# Side-chain substitutions in a minibinder against a Pseudomonadota acyltransferase

The starting design was a 66-residue minibinder whose two helices lay across strands and loops of an acyltransferase from Pseudomonadota. All structures and binding effects described here were computed, and none was measured.

Target sequence: MASGEFELGILTQAAAAATQPQMPVVPRERADGTVEIVTSLDELRASVNKVAGTARRLLSIYTPDLEPELYDQTEFLEIVKRFVLARRFAKVRVLIGINPEFGREQHRFLAMSRRLTSYIEMRPAGSLNQQHAAAYVIADDRALVYRVHSDSWDGVADYDNSPVARMHLAEFDSAWMSSEPELSLRSATR

Starting binder sequence: SEEEEDREFKEEFRESLKALRERLRPVREDDDDDDDVGAIRDIIWALLEEYRDASEIRRALRRARR

Folding the sequences together gives this model.
């Protein structure tokens, strides 16, 4: 990750704001008509793939067990592969609430992360020793698909909603900072 | 029972989402005026946050009872 470009982007944005009239027209944080409600696996898969496809720098995934029906799917894996190989600053972060023993050996997203450790990192969620109910995917600080209950396909996707995405990204960042890398996720061990 | 209450809680959320989806459909088809879509979007996310918070409170209370 090139930290200097991120900081320069912030400074450039601040400089532009300082030199322009303070017109309150900043309507582009949320494009209209970008919210979708999903209630089926097919709809959820489409929304996850669409959110992941919008990522330019960062993809953050909070999931109970790498949910194979979402993340061990060819279309999703192609999107992630394209994201991390086409972009210099791409990073994928995955927090896993529960590590199912069976799925780890056969899970293609896990296998991909082990081949692309500079770009994809998976960690067990938390020393909090608790089950989390939610599951979500956040692209950059702009788009997300969120489920309140991870044992359900019901959720909300929004492809351009920075206020909401930033709020949940901050929660993800906090959980990420309190997590520790897990060697078994980095190697094919049980 | 806690399991029955939990199931009812999740079903209430699902029904609320379905109702909002039905409200969203006609507004999206006539979205030359985006204010209505934006208002429904804000309601959808507010509902999600309310149910998420309630879910976390229920889980915390359950843990404390052991």
């Amino acid at each position: 990750m090139a930290s200097g470009e991120f900081e320069l982007g912030i400074l450039t944005q601040a400089a532009a704001a300082a030199t322009q009239p303070q017109m309150p027209v900043v309507p582009r944080e949320r494009a209209d008509g970008t919210v979708e409600i999903v209630t089926s696996l097919d709809e959820l898969r489409a929304s996850v793939n669409k959110v992941a496809g919008t990522a330019r720098r960062l993809l953050s995934i909070y999931t109970p067990d790498l949910e194979p029906e979402l993340y061990d799917q060819t279309e999703f894996l192609e999107i992630v592969k394209r994201f991390v190989l086409a972009r210099r600053f791409a990073k994928v972060r995955v927090l896993i609430g529960i590590n199912p023993e069976f799925g780890r050996e056969q899970h293609r997203f896990l296998a991909m992360s082990r081949r692309l450790t500079s770009y994809i990192e998976m960690r067990p969620a938390g020393s909090l020793n608790q089950q989390h109910a939610a599951a979500y995917v956040i692209a950059d600080d702009r788009a997300l698909v969120y489920r309140v209950h991870s044992d359900s396909w019901d959720g909300v996707a929004d492809y351009d909603n920075s206020p909401v995405a930033r709020m949940h990204l901050a929660e993800f960042d906090s959980a990420w900072m309190s997590s520790e890398p897990e060697l078994s996720l980095r190697s094919a061990t049980r | 029972s806690e399991e029955e209450e939990d199931r009812e809680f999740k079903e209430e959320f699902r029904e609320s989402l379905k109702a909002l989806r039905e409200r969203l459909r006609p507004v999206r088809e006539d979205d030359d005026d985006d204010d209505d879509v934006g208002a429904i979007r804000d309601i959808i996310w507010a509902l999600l946050e309310e149910y998420r918070d309630a879910s976390e409170i229920r889980r915390a209370l359950r843990r404390a009872r052991r």

On the binder's first helix, K10, R14 and R21 formed salt bridges with target D151, D154 and E43, respectively, while F13 rested on target V148. The second helix set I44, W45 and L48 against a largely hydrophobic surface that included target V35, I37, Y146 and V156, with binder R41, E49 and R52 making polar contacts around it. Each variant was built on the running best and compared with it; substitutions always refer to the binder.

## 1. L48M + E56L

Predicted affinity was essentially unchanged by L48M + E56L. Methionine kept the leucine's contacts with target Y146, V148 and V156, suggesting that a flexible hydrophobic chain could fill the same space. E56 had only grazed target A133, and L56 lay against target H132 with no net gain for the pair. The starting design remained the running best.

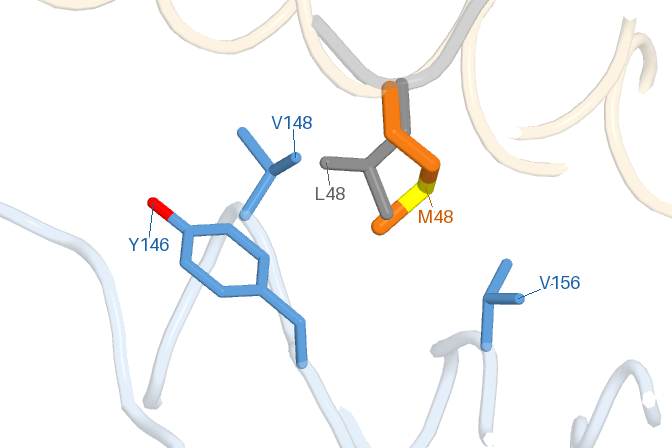
L48M beside target Y146, V148 and V156, with the old side chain in gray, the new in orange and target residues in blue. Only one of the repeated predictions is pictured each time, with dashes for its possible hydrogen bonds; a bond that most other predictions lack is treated as absent in the text.

## 2. K10E + L20K

K10E + L20K was predicted to impair binding severely, and the variant could not be placed reliably on the target. On the first helix, K10 had contacted target H149 and paired with target D151, which a glutamate might instead repel. L20K put a charge near hydrophobic target I37, which the leucine had brushed. Either change could have been responsible.

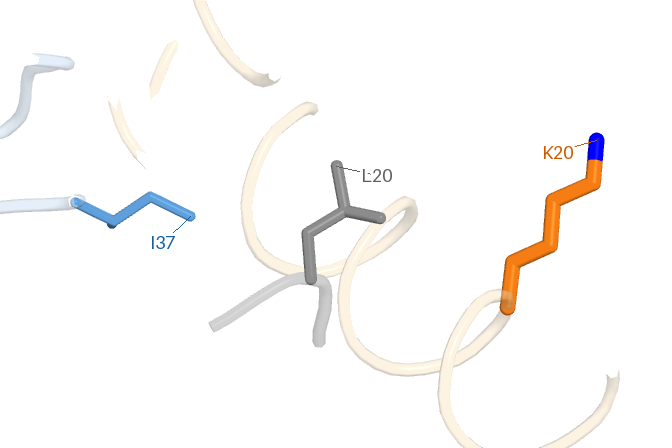
L20K near target I37, with the variant laid onto the earlier design's pose.

## 3. L24E + R28F

The modelled interface deteriorated markedly with L24E + R28F. L24 had rested on target V35, whereas the glutamate only skimmed target V35 and I37. R28 had hydrogen-bonded to the backbone of target G33 and V35; phenylalanine cannot do so with its side chain, and it found no lasting contact. The binder shifted, plausibly because this end of the first helix had lost both kinds of attachment.

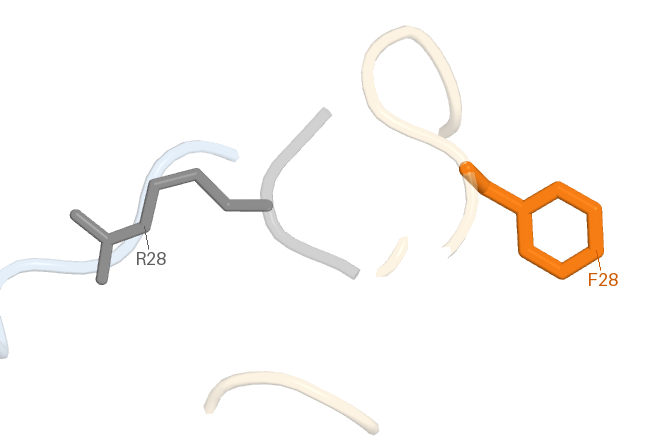
R28F, with the old binder laid onto the new pose and no target residue close enough to be drawn.

## 4. F9L + L17W

The F9L + L17W variant was predicted to bind much worse. L9 reached target L11, where F9 had no regular partner. W17 turned the leucine's glancing contacts with target I37, D154, G155 and V156 into close ones and hydrogen-bonded to the backbone of target V38 and G155. However, the binder moved, parting its R41 from target V35 and its L48 from target Y146. The bulky indole may have gained contacts at the second helix's expense.

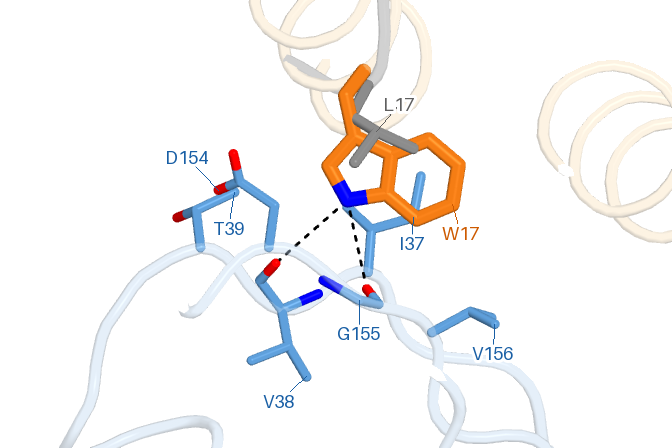
L17W among target I37, V38, T39, D154, G155 and V156, with the old binder laid onto the new pose.

## 5. R28M + I44M

Predicted affinity decreased with R28M + I44M. M28 lay against target G33 and V35 but lacked the arginine's hydrogen bonds to their backbone. M44 retained the isoleucine's partners, target V35, I37 and V156, while binder E49 lost its hold on target M167 and H168. The missing hydrogen bonds offered one explanation, although I44M may also have contributed.

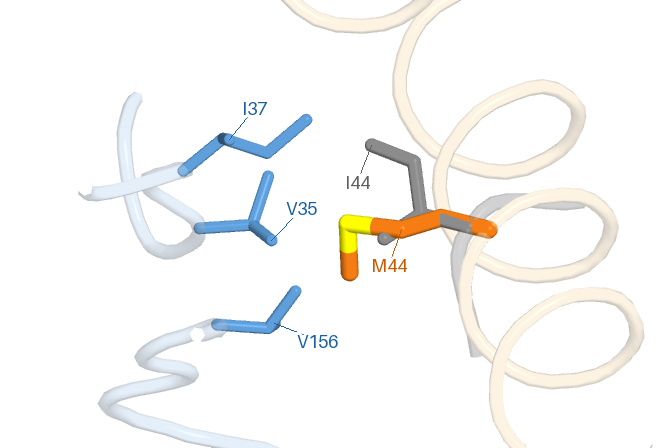
I44M against target V35, I37 and V156.

## 6. R14N + L48F

R14N + L48F was expected to reduce affinity sharply, and no dependable binding arrangement emerged. Asparagine, short and neutral, could not reproduce the salt bridge between R14 and target D154. Phenylalanine may also have been too broad and rigid for the space between target Y146, V148 and V156, which had accommodated leucine and methionine.

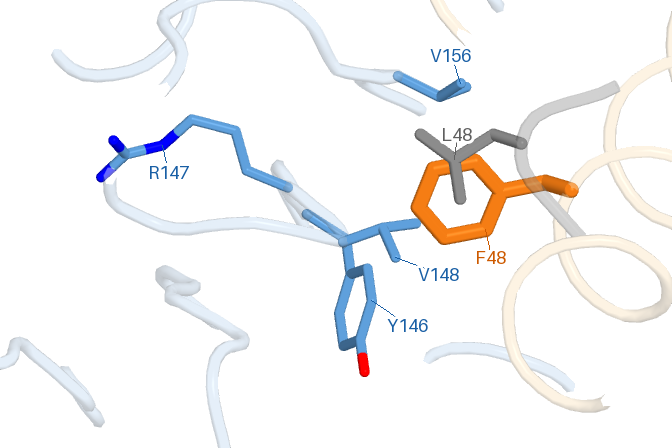
L48F beside target Y146, R147, V148 and V156.

## 7. R21I + R28Y

With R21I + R28Y, predicted affinity fell steeply and the binder's position became uncertain. R21 had lain along target I37, hydrogen-bonded to target T39 and paired with target E43; isoleucine could supply only the nonpolar part of that role. Tyrosine was probably also a poor substitute for R28 at the backbone of target G33 and V35. Every replacement of R28 had accompanied a decline, though none was made alone.

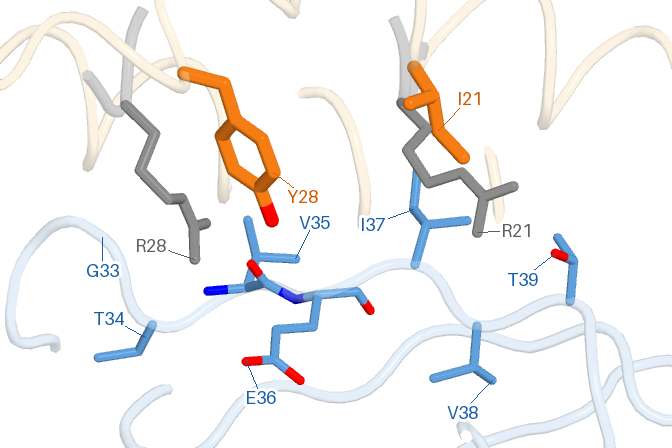
R21I and R28Y along target G33 to T39, with the variant laid onto the earlier design's pose.

## 8. R41Y + R59K

R41Y + R59K was predicted to impair binding greatly, leaving no trustworthy model of the complex. On the second helix, R41 had touched target V35, hydrogen-bonded to target T34 and paired with target D158, despite the like charge of nearby target R30. A rigid ring may have fitted poorly there. R59K kept the charge but may have disturbed the arginine's contact with target H132 and its hydrogen bond to the backbone of target Q131.

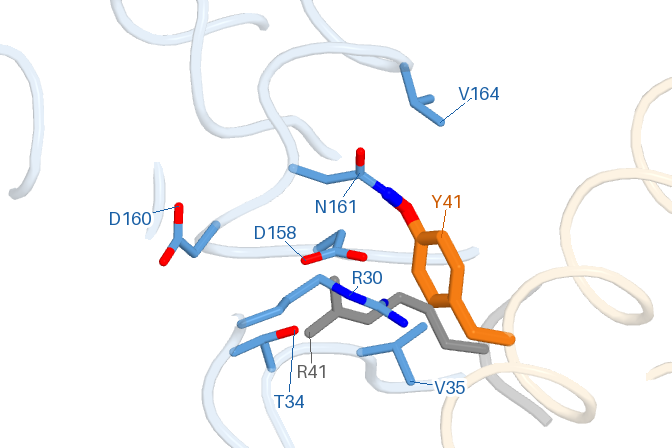
R41Y amid target R30, T34, V35, D158, D160, N161 and V164.

## 9. R23E + R41E

The charge reversals R23E + R41E caused a large decrease in predicted affinity, and the variant had no well-defined placement. R23 had made no persistent contact with the target. R41E removed the positive partner of target D158, but also the like-charge clash with target R30. These contacts did not establish which substitution was costly, and the starting design remained the running best.

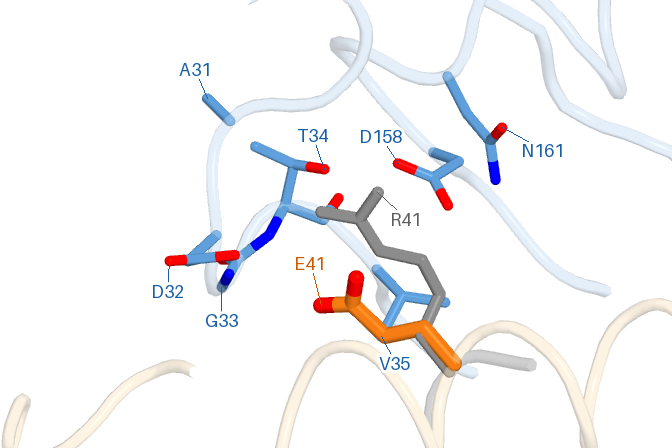
R41E near target A31 to V35, D158 and N161, with the variant laid onto the earlier design's pose.

## 10. F13Y + D34G

F13Y + D34G left the modelled interface about as favorable as before. Tyrosine only brushed target V148 and V156, whereas phenylalanine had sat firmly on V148. Glycine removed a negative charge that had lain close to target D32. Looser packing and reduced repulsion may have cancelled, or both may have mattered little. Neither substitution was retained.

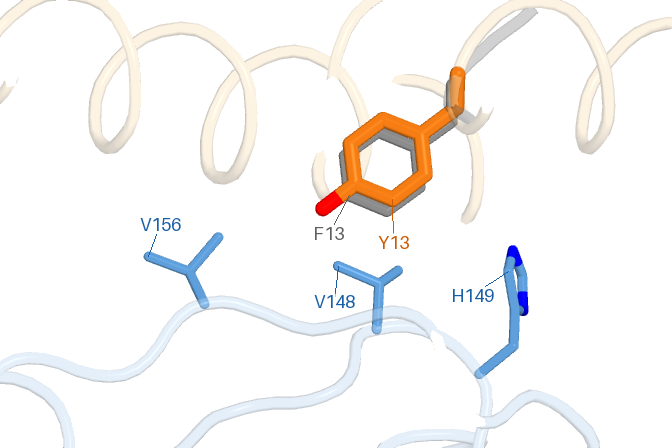
F13Y near target V148, H149 and V156.

## 11. L17I + D42N

The L17I + D42N variant was predicted to bind worse. Isoleucine settled against target I37, which leucine had only grazed, and neither aspartate nor asparagine at position 42 engaged the target consistently. Elsewhere, binder E49 lost its hydrogen bond to target H168, and binder R52 its contact with target V148. Contacts at the substituted positions did not explain the decline.

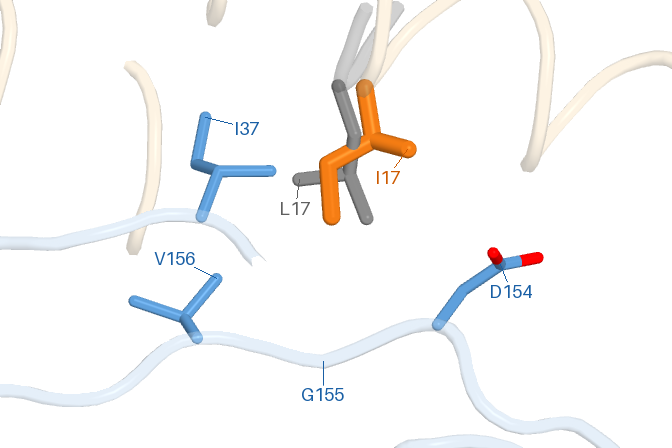
L17I beside target I37, D154, G155 and V156.

## 12. F13W + D34H

F13W + D34H was predicted to improve binding, and the variant became the running best. Tryptophan kept the contact with target V148, perhaps with more useful surface than phenylalanine or tyrosine. H34 had no stable partner but removed the like charge near target D32, as glycine had done without a net gain. Binder L17 drew closer to target D154, while binder R41 lost its salt bridge with target D158. The benefit could not be assigned to either substitution alone.

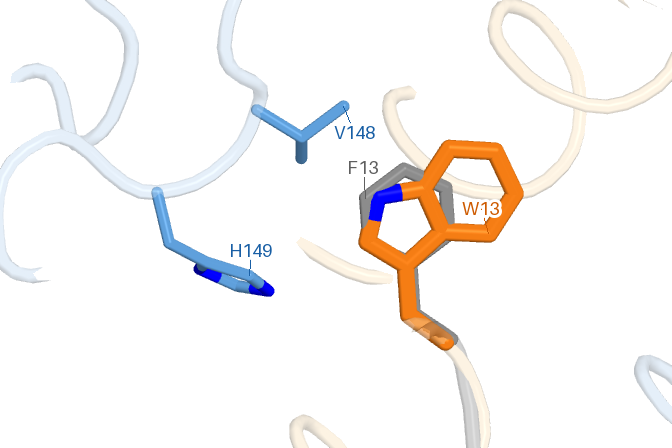
F13W beside target V148 and H149, with the old binder laid onto the new pose.

## 13. D6N + L47F

The modelled interface deteriorated when D6N + L47F was added. Position 6 stayed out of regular contact, and F47 lost the leucine's faint touch on target L11. The binder shifted, with its W13 now reaching target H149. The larger ring may have disturbed the fit between the binder's helices, but the contacts gave no clear cause.

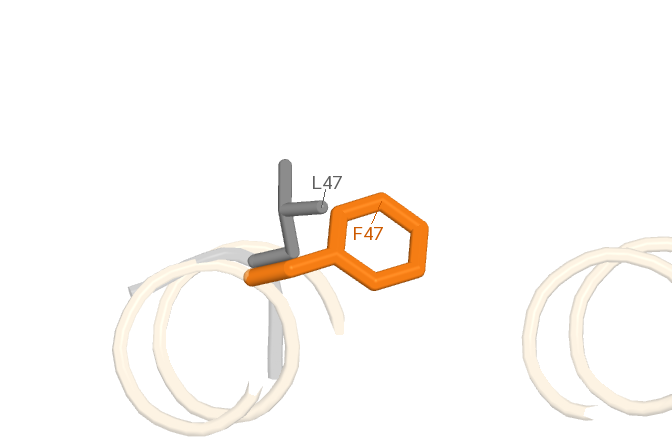
L47F, with the old binder laid onto the new pose and no target residue near enough to be drawn.

## 14. Y51Q + E56R

Y51Q + E56R was expected to enhance affinity, and both substitutions joined the running best. Glutamine preserved the tyrosine's contact with target V148 and its hydrogen bond to target H149, while giving up packing against that histidine. Binder F9 and W13 now touched it instead, and binder R41 regained target D158. E56 had lacked a consistent partner, whereas R56 formed a salt bridge with target E171. Complementary charge and room around the histidine could both have helped.

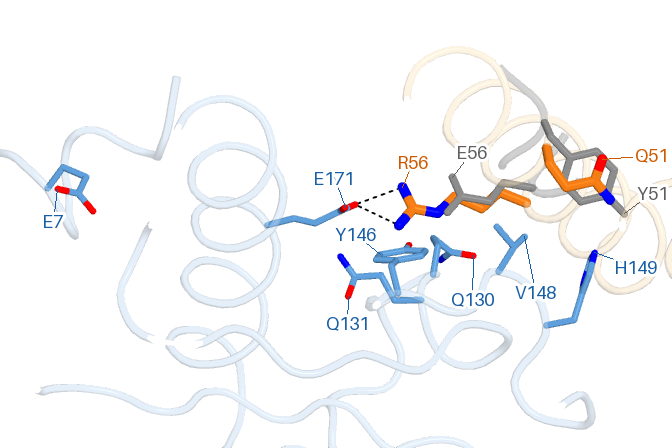
Y51Q and E56R with target E7, Q130, Q131, Y146, V148, H149 and E171.

## 15. R21K + R41E

Predicted affinity held roughly steady with R21K + R41E. Lysine kept the arginine's side-chain partners, target I37, T39 and E43, losing the hydrogen bond to the I37 backbone. R41 had engaged target A31, V35, D158, D160 and N161; E41 instead paired with target R30 and hydrogen-bonded to the backbone of target G33, T34 and V35. Binder D42 also paired with target R28. New partners apparently compensated for the old, so the earlier decline with R41E may have reflected R23E or the different background. The running best was unchanged.

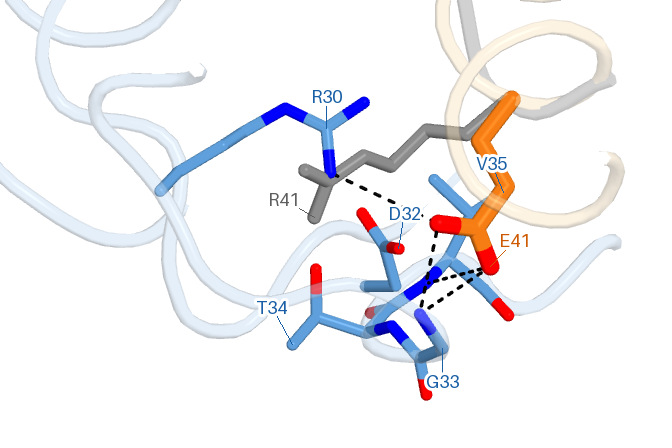
R41E near target R30 and D32 to V35, with the old binder laid onto the new pose.

## The final design and the target's preferences

The best design overall was variant 14, carrying F13W + D34H + Y51Q + E56R. It had a confidently modelled interface and was predicted to bind better than the starting design.

Final binder sequence: SEEEEDREFKEEWRESLKALRERLRPVREDDDDHDDVGAIRDIIWALLEEQRDASRIRRALRRARR

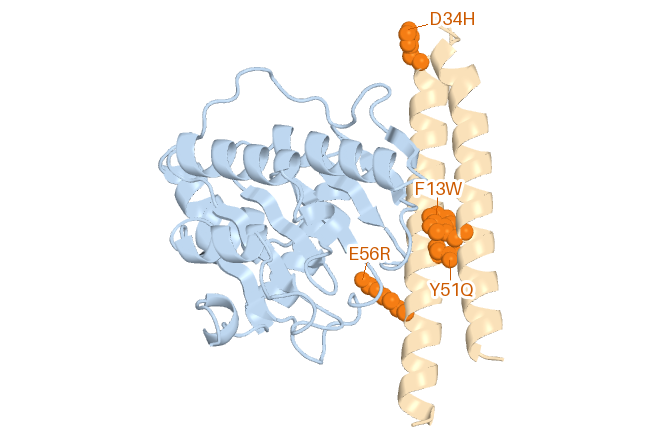
The final complex, with the target in pale blue, the binder in pale orange and side chains that differ from the start as orange spheres.

Because substitutions came in pairs, preferences at single positions remained inferences. The predictions favored a hydrophobic center of binder L24, I44, W45 and L48 over target V35, I37, L144, Y146 and V156, although W45 was never varied. Methionine was tolerated at binder position 48. Around target V148 and H149, the favored combination was tryptophan at binder position 13 and a compact hydrogen-bonding side chain at 51.

At the rim, the predictions favored positive charges at binder positions 10, 14 and 21, facing target D151, D154 and E43, and at 52 and 56, facing target E171. Arginine at binder position 28 suited the exposed target backbone, while position 41 could take either charge in the improved background. The changes they suggested avoiding were large rings at binder positions 17, 41, 47 and 48, charges at 20 and 24 beside the hydrophobic center, and the removal of a salt bridge or backbone hydrogen bond without a replacement partner.